The difficulty at this site is that a greasy surface and a charged one lie side by side. Phenylalanine, methionine and valine side chains form a patch that rewards nonpolar contact, while an aspartate and two arginines around it call for polar or charged partners. A binder has to satisfy both at once. The target is an antibiotic biosynthesis monooxygenase from a Chloroflexota bacterium, and the binder is a nanobody. The structures and effects described here are plausible but untested predictions from a structural model; none was measured.

The target, possibly one domain of the full protein: MVCLIFRAKAKPGKEDEAVKAMTKMAETVQAQEPGALAYVLHRLQEDPSTIVLYEQYADDAAFQGHTGTSHMGEMRSAFADLFDTTQVKVERLEHVAGFTRGEPS
The starting nanobody, numbered sequentially along the chain: DVQLVESGGGLVQPGGSLRLSCAASGDIDEDYRMGWYRQAPGKQRELVATISYRGTTNYADSVKGRFTISRDNAKNTVYLQMNSLRPEDTAVYYCNADTVYPYEPLKDYWGQGTLVTVSS

Here is the predicted structure of the unmutated complex.
């Protein structure tokens, strides 16, 4: 199981566009990547220009496949126009325990 | 920064074997996928094989069953074992390290290449 937190800050004036792009990405991942078990997009309440994304993949093969998709390539191409690339943080997580109730949003 | 140094290229007869090595300097961590690409004269550079930090591999169809990529994370070294070599495998082979995340500046590192010639 591959788990990570992705954090990024939208450029000033790009906040809504950045959230729209990440929302479309999440919808595409949900539709096309059965190995992506979670792809959950958040805004920080204390700084709504910052997004926080929780990602979970069944295994490393699913994660590597995600990185090679055409929709990932499109996100790569658009990313620097929407986000301050100097304020990206990725944290890899070891799954320990937990659950979610109900269906994914 | 990451620097990549290839070794192990040379002249080999058809059906022979070679093992390429690529030593990485700097801190290669879980964010880097390592790989081998090749470029024959007059052709575009093409993927040969990739390997993730955790050992997930991917191969071009033309080399499946003949080539094996492996990685020693403690030594920051990736290897390409090439068996049953054919004249069409003749190319300059390049080591590559690529970040898998879309949000960093392009972190796509390449070695200088090592020549593999398969000929009688």
């Amino acid at each position: 199981m591959v788990c990570l937190i992705f954090r990024a800050k939208a450029k000033p004036g790009k906040e809504d566009e950045a959230v729209k792009a990440m929302t479309k990405m999440a919808e595409t991942v949900q539709a096309q990547e059965p190995g992506a078990l979670a792809y959950v997009l958040h805004r920080l309440q204390e700084d709504p220009s910052t997004i926080v994304l929780y990602e979970q993949y069944a295994d490393d093969a699913a994660f590597q496949g995600h990185t090679g998709t055409s929709h990932m390539g499109e996100m790569r191409s658009a990313f620097a126009d929407l986000f301050d690339t100097t304020q990206v943080k990725v944290e890899r997580l070891e799954h320990v325990a937990g659950f979610t109730r109900g269906e994914p949003s | 920064d990451v620097q990549l140094v290839e070794s192990g290229g040379g002249l080999v007869q058809p059906g022979g074997s070679l093992r390429l090595s690529c030593a990485a300097s700097g801190d290669i961590d879980e964010d880097y996928r390592m790989g081998w690409y090749r470029q024959a004269p007059g052709k575009q550079r093409e993927l040969v094989a990739t390997i993730s930090y955790r050992g997930t591999t991917n191969y071009a169809d033309s080399v499946k069953g003949r080539f094996t990529i492996s990685r020693d994370n403690a030594k920051n070294t990736v290897y390409l074992q090439m068996n049953s070599l054919r004249p069409e495998d003749t190319a300059v082979y390049y080591c590559n390290a690529d970040t898998v995340y879309p949000y960093e500046p392009l972190k796509d590192y390449w070695g200088q290449g090592t020549l593999v010639t398969v000929s009688s």

In the starting model, the nanobody's first two loops covered the polar side. Glu30 formed a salt bridge with the target's Arg92, Arg33 hydrogen-bonded to Gln64 and Thr67, and Ser52 and Thr56 both hydrogen-bonded to Asp60. The third loop covered the greasy side, with Val100, Tyr101 and Tyr103 set among Phe6, Phe63, Phe79, Val88 and Val90. This design was the first template.

The first variant, p.Thr56Gln/p.Tyr101Glu, underperformed the template in silico, and the template was kept. Thr56, in the second loop, had hydrogen-bonded to Asp60 and rested on Ala61 and Gln64; Tyr101, in the third, had lain against Phe63 and Val90. Neither replacement could be placed reliably. A likely problem is that Glu101 put a negative charge where the target offered nonpolar side chains, though the pair was not separated.

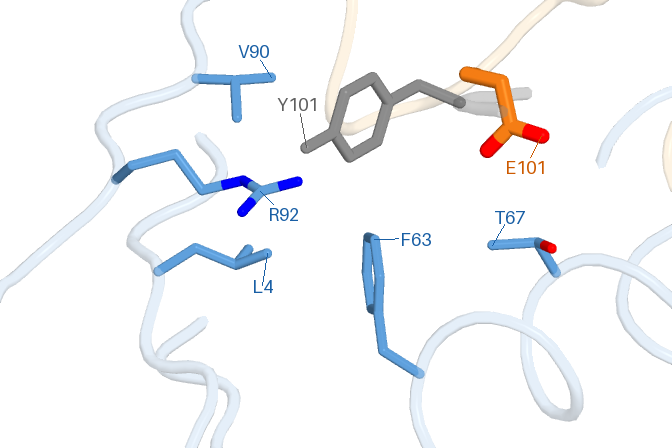
Close-up of p.Tyr101Glu, with the old side chain in gray, the new one in orange, and the target's Leu4, Phe63, Thr67, Val90 and Arg92 in blue. Throughout, dashed lines are the polar contacts of just the one model drawn; a bond that most other predictions lack is treated as absent in the text.

The variant p.Glu30Gln/p.Thr56Arg/p.Pro102Tyr was inferior to the template by the score, so the template stood. Glu30 had paired with the target's Arg92, Thr56 had bonded to Asp60, and Pro102 had sat against Arg76. The model gave no dependable position for any of the three new side chains. Glutamine is neutral, so losing the salt bridge to Arg92 may have contributed, but three simultaneous mutations leave the blame unassigned.

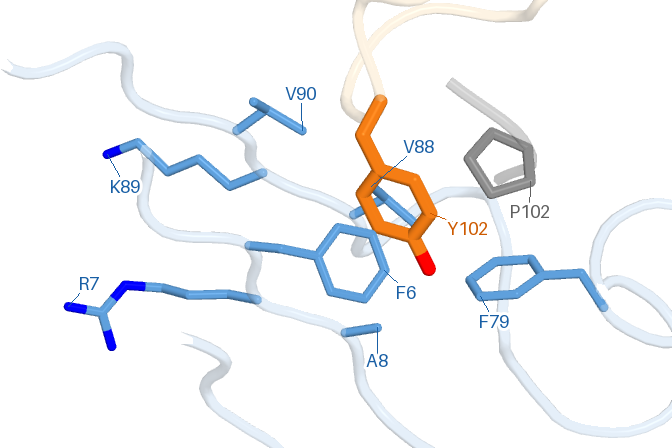
Close-up of p.Pro102Tyr, laid onto the earlier design's pose, with the target's Phe6, Arg7, Ala8, Phe79, Val88, Lys89 and Val90.

With p.Arg54His/p.Tyr101Arg, the mutations were predicted to be damaging as a pair, and the template did not change. Arg54, in the second loop, had lain against the target's Asp60, while Tyr101 had covered Phe63 and Val90. Both new contacts were left uncertain. Arg101 probably suited its surroundings poorly, being a charged group in place of an aromatic ring on a nonpolar surface.

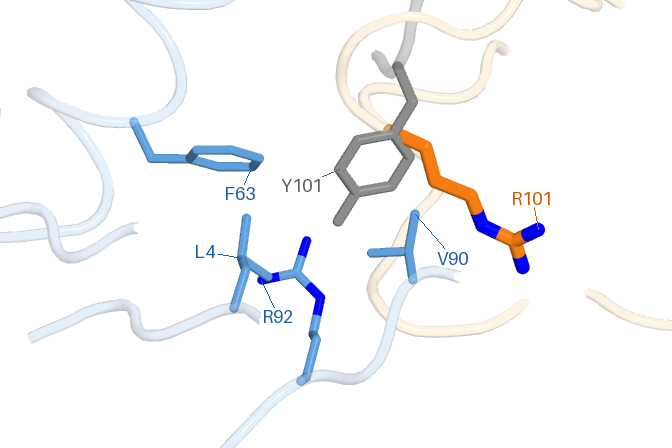
Close-up of p.Tyr101Arg, with the target's Leu4, Phe63, Val90 and Arg92.

The variant p.Ser52Arg/p.Val100Ile also ranked below the template, which was retained. Ser52 had hydrogen-bonded to the target's Asp60 and touched Gln64. Val100 had packed against Phe63 and Thr67, and its backbone had hydrogen-bonded to Arg76. Neither new residue was modelled with confidence. Arginine's charge could in principle suit Asp60, so its much greater size is the likelier difficulty, but the effect of the isoleucine cannot be separated out.

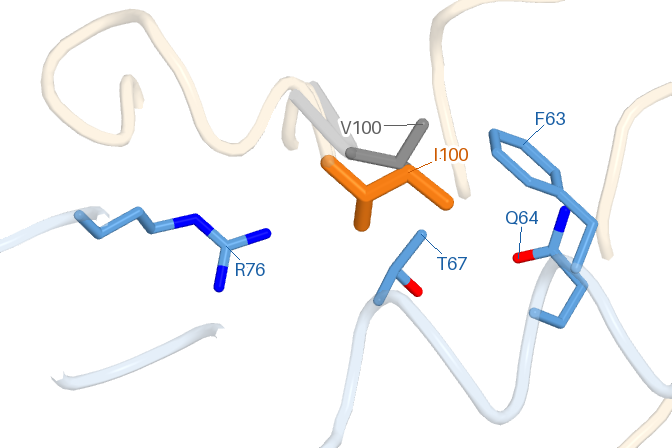
Close-up of p.Val100Ile, laid onto the earlier design's pose, with the target's Phe63, Gln64, Thr67 and Arg76.

The single mutation p.Arg54Tyr was predicted to be tolerated: the variant scored about level with the template, which was not replaced. Arg54 had rested on the target's Asp60, and Tyr54 did the same. The contact evidently did not depend on arginine's positive charge, which may be why the swap made so little difference.

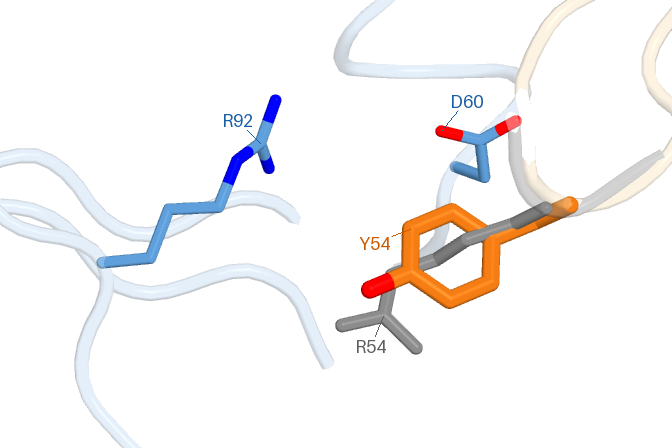
Close-up of p.Arg54Tyr, with the target's Asp60 and Arg92.

Next came p.Thr99Ser, at the start of the third loop, and this variant was again roughly equal to the template, which stayed in place. Thr99 had made only marginal contact with the target's Arg76. In the variant, the backbone of Ser99 hydrogen-bonded to Arg76, while the backbone of neighboring Val100 lost its own bond to the same residue. One bond seems to have stood in for the other, in keeping with the neutral result.

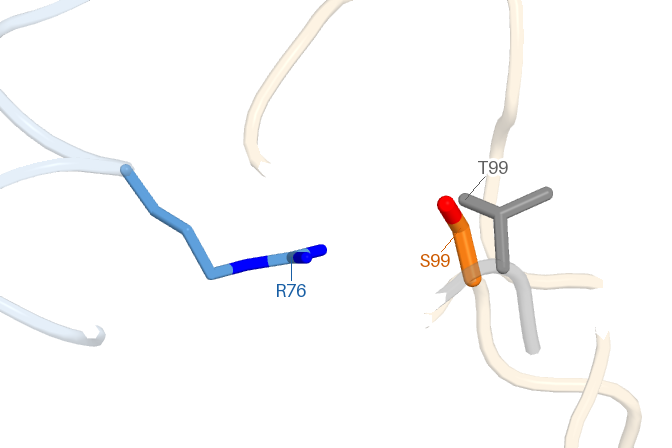
Close-up of p.Thr99Ser, with the target's Arg76.

The variant p.Ser52Thr/p.Tyr103Leu underperformed in silico, leaving the template as it was. Ser52 had bonded to the target's Asp60, and Tyr103 had been surrounded by Phe6, Phe79, Val88 and Val90. The model settled on no clear arrangement for either replacement. Both mutations are chemically mild, threonine keeping the hydroxyl and leucine staying nonpolar, so the contacts do not explain the loss or show which mutation caused it.

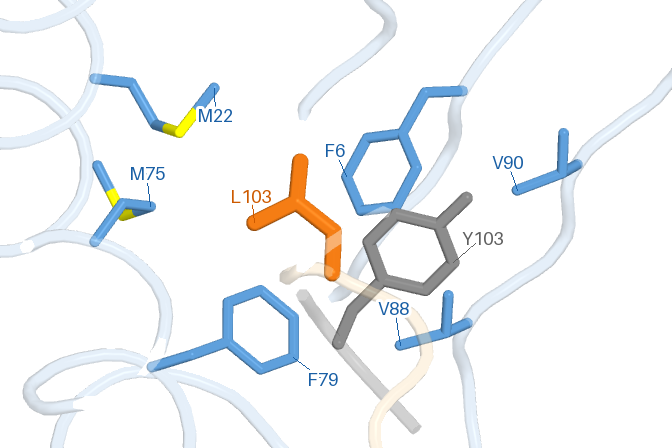
Close-up of p.Tyr103Leu, with the target's Phe6, Met22, Met75, Phe79, Val88 and Val90.

On its own, p.Thr56Leu was predicted to be damaging, and the template was kept. Here the effect belongs to one position. Thr56 had hydrogen-bonded to the target's Asp60 while touching Ala61 and Gln64; Leu56 could not be positioned with any certainty. Leucine has a similar reach but no hydroxyl, so it cannot offer Asp60 a side-chain hydrogen bond, which probably accounts for the drop.

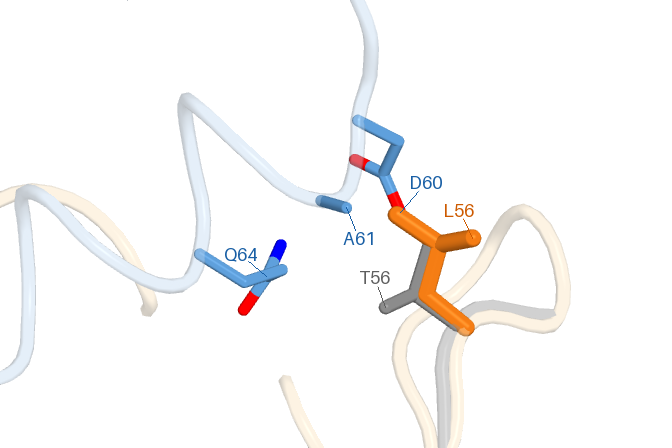
Close-up of p.Thr56Leu, laid onto the earlier design's pose, with the target's Asp60, Ala61 and Gln64.

The variant p.Arg33Tyr/p.Pro102Tyr was inferior by the score, and the template remained. Arg33, in the first loop, had hydrogen-bonded to the target's Gln64 and Thr67, and Pro102 had lain against Arg76. Neither tyrosine had a trustworthy placement. Replacing compact Pro102 with a large ring may have disturbed the loop, and the loss of Arg33 could have mattered as well.

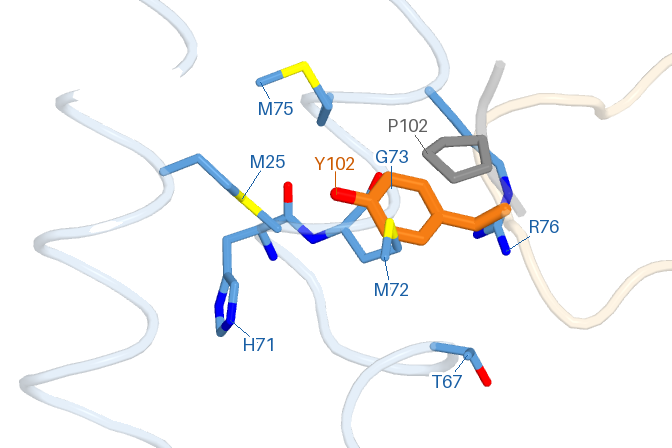
Close-up of p.Pro102Tyr, laid onto the earlier design's pose, with the target's Met25, Thr67, His71, Met72, Gly73, Met75 and Arg76.

The triple variant p.Val100Arg/p.Tyr101Ile/p.Glu104Val outperformed the template in silico and became the new template. The nanobody shifted on the target. Arg100 hydrogen-bonded to Thr67, and the backbones of Ile101 and Val104 both bonded to Arg76. Val104 also covered Phe79 and Val88, where Glu104 had made no steady contact. Pro102 gained Phe63, and Tyr103 reached Met22 and Met25, although Arg33 lost its hydrogen bonds to Gln64 and Thr67. Exchanging a charged residue for a nonpolar one at 104 fits this greasy surface, but the gain belongs to the three mutations together.

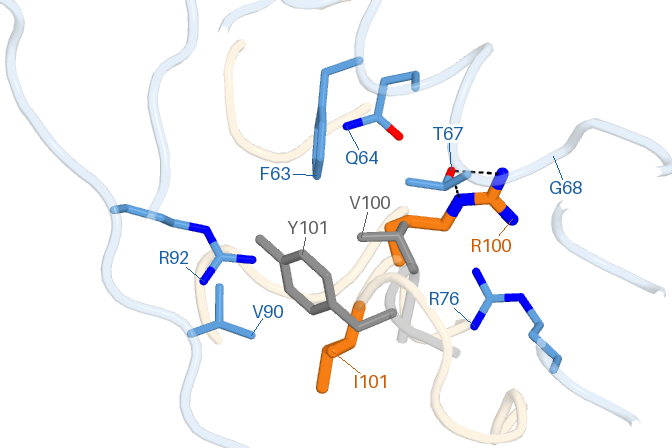
Close-up of p.Val100Arg and p.Tyr101Ile, with the target's Phe63, Gln64, Thr67, Gly68, Arg76, Val90 and Arg92.

Against this new template, p.Ile101Ala/p.Val104Ala was predicted to be severely damaging, and the template was unchanged. The backbones of Ile101 and Val104 had hydrogen-bonded to the target's Arg76, and Val104 had packed on Phe79 and Val88. With alanine at both positions, the model no longer held either residue in a convincing place. Alanine has the same backbone but much less side chain, so lost nonpolar bulk is the probable cause.

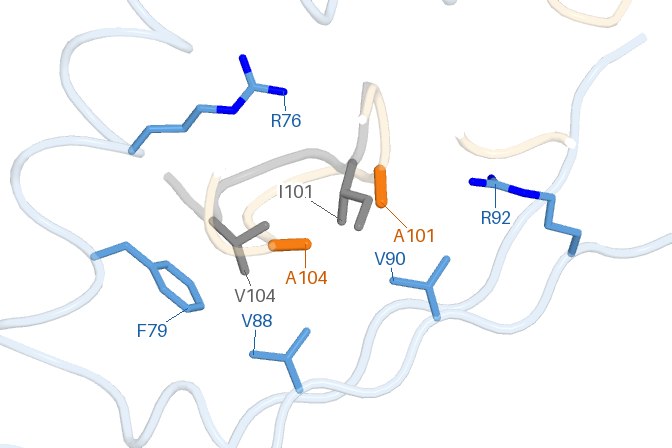
Close-up of p.Val104Ala and p.Ile101Ala, with the target's Arg76, Phe79, Val88, Val90 and Arg92.

The variant p.Tyr103Pro/p.Leu106Trp fell far below the template, which was retained. Tyr103 had become deeply engaged, packing among the target's Phe6, Met22, Met25, Leu53, Met72, Met75 and Phe79 and hydrogen-bonding to Tyr39. Leu106 had touched Arg76. Neither substitute found a credible position. Proline is smaller than tyrosine and lacks its ring, so it probably filled the space poorly; the tryptophan's share is unknown.

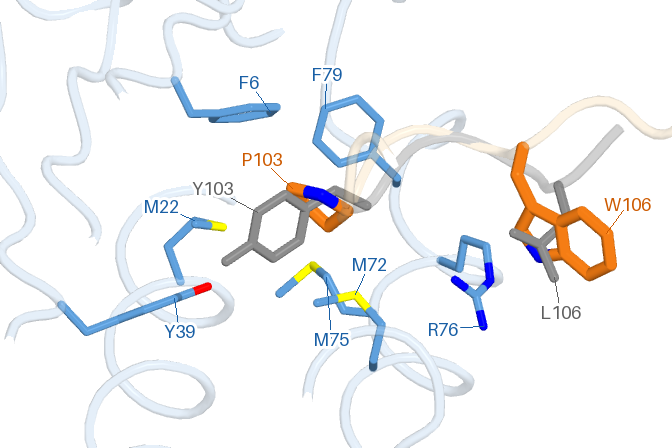
Close-up of p.Tyr103Pro and p.Leu106Trp, with the target's Phe6, Met22, Tyr39, Met72, Met75, Arg76 and Phe79.

A single mutation in the first loop, p.Asp31Thr, underperformed in silico, and the template was not replaced. In the template, Asp31 formed a salt bridge with the target's Arg92; Thr31 kept no lasting contact with the target. Threonine is uncharged and cannot form that salt bridge, which is the simplest explanation for the loss.

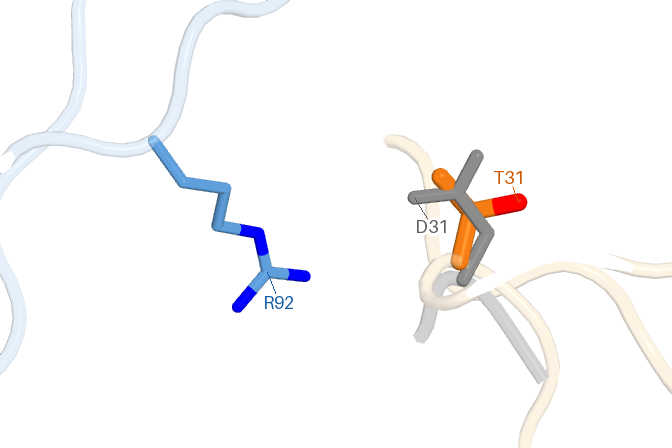
Close-up of p.Asp31Thr, with the target's Arg92.

The mutation p.Tyr103Leu, this time alone and in the shifted pose, was predicted to be advantageous, and the variant became the template. Leu103 kept the contacts with the target's Phe6, Met22, Met72, Met75 and Phe79 but gave up Met25, Leu53 and the hydrogen bond to Tyr39, while neighboring Val104 gained contact with Phe6. The contact changes alone do not explain the improvement, although a wholly nonpolar side chain does suit these surroundings. The earlier failure of the same mutation came beside p.Ser52Thr and in a different pose, so the two results need not conflict.

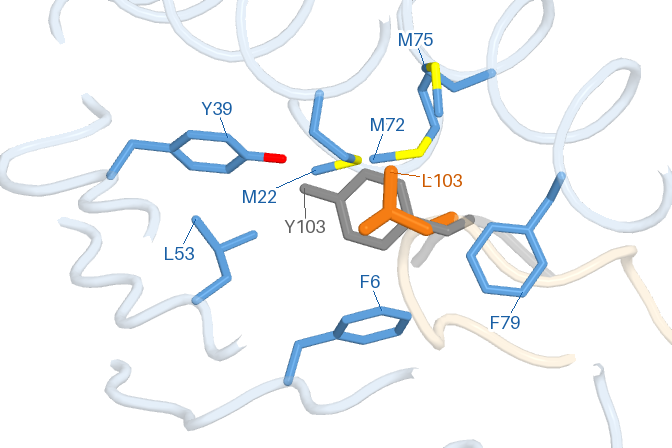
Close-up of p.Tyr103Leu, with the target's Phe6, Met22, Tyr39, Leu53, Met72, Met75 and Phe79.

The variant p.Arg100Leu/p.Pro102Ile scored far worse than the template, which stood. Arg100 had hydrogen-bonded to the target's Gln64 and Thr67, and Pro102 had packed on Phe63, His66 and Met72. Afterwards, the backbones of Leu100 and Ile102 bonded to Arg76, replacing those of Ile101 and Val104, and Ile102 moved onto Val90. Leucine cannot make the side-chain hydrogen bonds of Arg100, which may explain part of the loss, but the whole loop had rearranged.

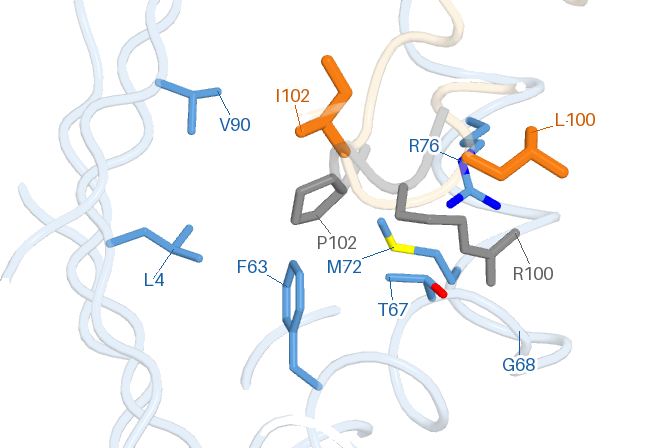
Close-up of p.Pro102Ile and p.Arg100Leu, with the target's Leu4, Phe63, Thr67, Gly68, Met72, Arg76 and Val90.

In p.Ser52Arg/p.Ile101Gln/p.Leu103Asp, the mutations were together predicted to be strongly damaging, and the template was kept. Ser52 had bonded to the target's Asp60, the backbone of Ile101 to Arg76, and Leu103 had sat among Phe6, Met22, Met72, Met75 and Phe79. All three replacements were left without a clear position. Asp103 offers the plainest reason, a negative charge among phenylalanines and methionines, though its share was not isolated.

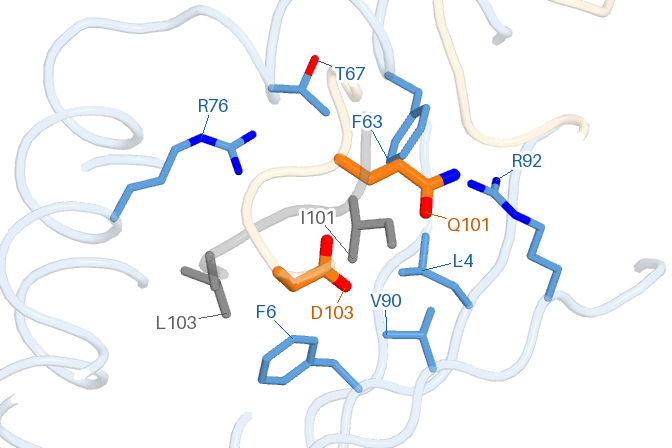
Close-up of p.Leu103Asp and p.Ile101Gln, laid onto the earlier design's pose, with the target's Leu4, Phe6, Phe63, Thr67, Arg76, Val90 and Arg92.

The variant p.Asp31Tyr/p.Thr56Leu was greatly inferior by the score, and the template did not change. Asp31 had paired with the target's Arg92, and Thr56 had hydrogen-bonded to Asp60 and touched Ala61. Neither new residue was placed convincingly. Both replacements lack the group that had answered a charged target residue, and p.Thr56Leu had already done poorly alone in the earlier pose.

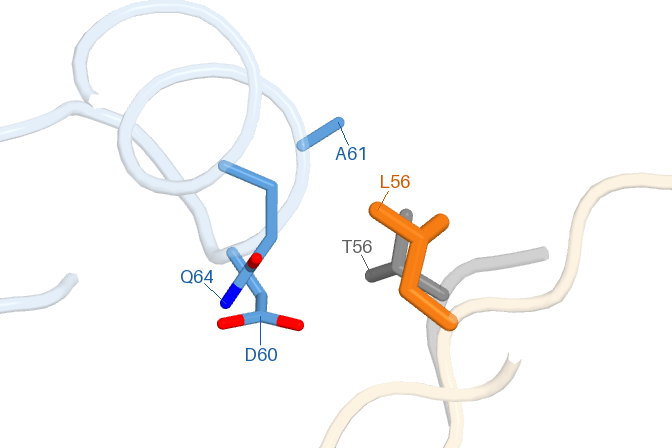
Close-up of p.Thr56Leu, with the target's Asp60, Ala61 and Gln64.

The variant p.Arg100Val/p.Ile101Phe outperformed its template in silico and took its place. Val100, the residue found in the starting design, packed on the target's Phe63, while Phe101 reached Leu4, Phe63, Val90 and Arg92. Arg33 regained its hydrogen bonds to Gln64 and Thr67, and the backbone of Glu30 bonded to Arg92. In exchange, Arg100's hydrogen bonds were lost, as were the contacts of Pro102 with Phe63, Leu103 with Met22 and Val104 with Phe6. The broad aromatic ring of Phe101 plausibly helped on this nonpolar surface, but the two mutations were not tested apart.

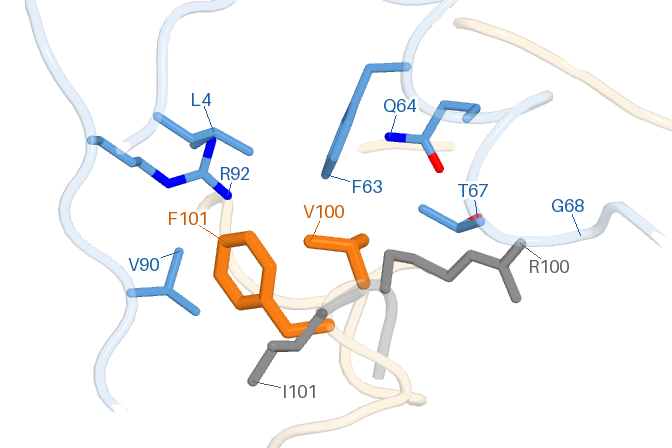
Close-up of p.Arg100Val and p.Ile101Phe, with the target's Leu4, Phe63, Gln64, Thr67, Gly68, Val90 and Arg92.

The variant p.Phe101Trp was about equal to the template, so the mutation was predicted to be tolerated but was not carried forward. Trp101 covered the same target residues as Phe101: Leu4, Phe63, Val90 and Arg92. Arg54 also no longer lay close to the like-charged Arg92, yet this brought no clear gain. Either large aromatic side chain seems to serve here.

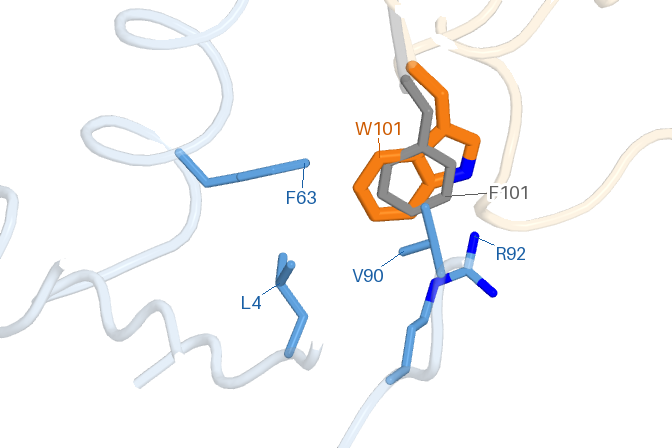
Close-up of p.Phe101Trp, with the target's Leu4, Phe63, Val90 and Arg92.

The best design overall was therefore the template carrying Val100 and Phe101. Relative to the start, it amounts to p.Tyr101Phe/p.Tyr103Leu/p.Glu104Val, and it is predicted to be far superior to the starting nanobody, with a confidently modelled interface.

The final nanobody: DVQLVESGGGLVQPGGSLRLSCAASGDIDEDYRMGWYRQAPGKQRELVATISYRGTTNYADSVKGRFTISRDNAKNTVYLQMNSLRPEDTAVYYCNADTVFPLVPLKDYWGQGTLVTVSS

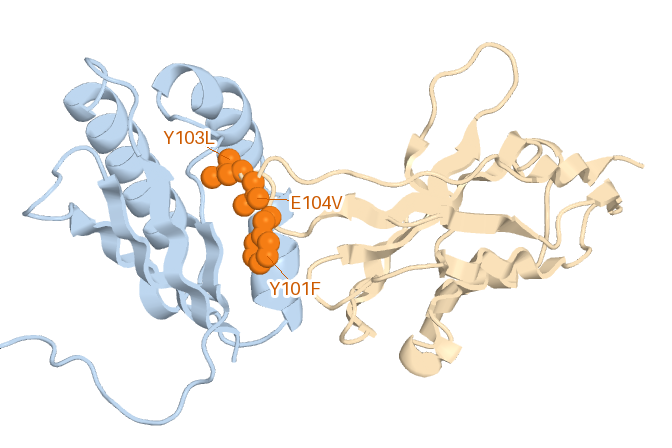
The whole final complex, with the target in pale blue, the binder in pale orange, and the side chains that differ from the start as orange spheres.

For this target, the predictions favor a third loop that is nonpolar where it meets the greasy patch. Position 101 is best served by a large aromatic residue: phenylalanine and tryptophan scored alike over Leu4, Phe63 and Val90, while glutamate, arginine, glutamine and alanine appeared only in losing combinations. Position 103 favors leucine among Phe6, Met72, Met75 and Phe79, at least in the shifted pose; proline and aspartate there accompanied large losses. Valine at 104 arrived with a gain, but it came with other mutations and makes no notable contact in the final model, so its value is less certain. Pro102 is best left alone, since every variant that replaced it lost, though never by that mutation alone.

The first two loops need polar and charged groups. Asp31, and probably Glu30, should stay acidic to face Arg92. Thr56 should keep its hydroxyl near Asp60, and Ser52 is prudently kept small for the same contact, although it was never changed alone. Arg33 is worth keeping for its hydrogen bonds to Gln64 and Thr67, with the same reservation. Positions 54 and 99 tolerated the single mutations tried there and offer some freedom. Above all, the predictions advise against charge on the greasy patch and against losing the polar partners of Asp60 and Arg92.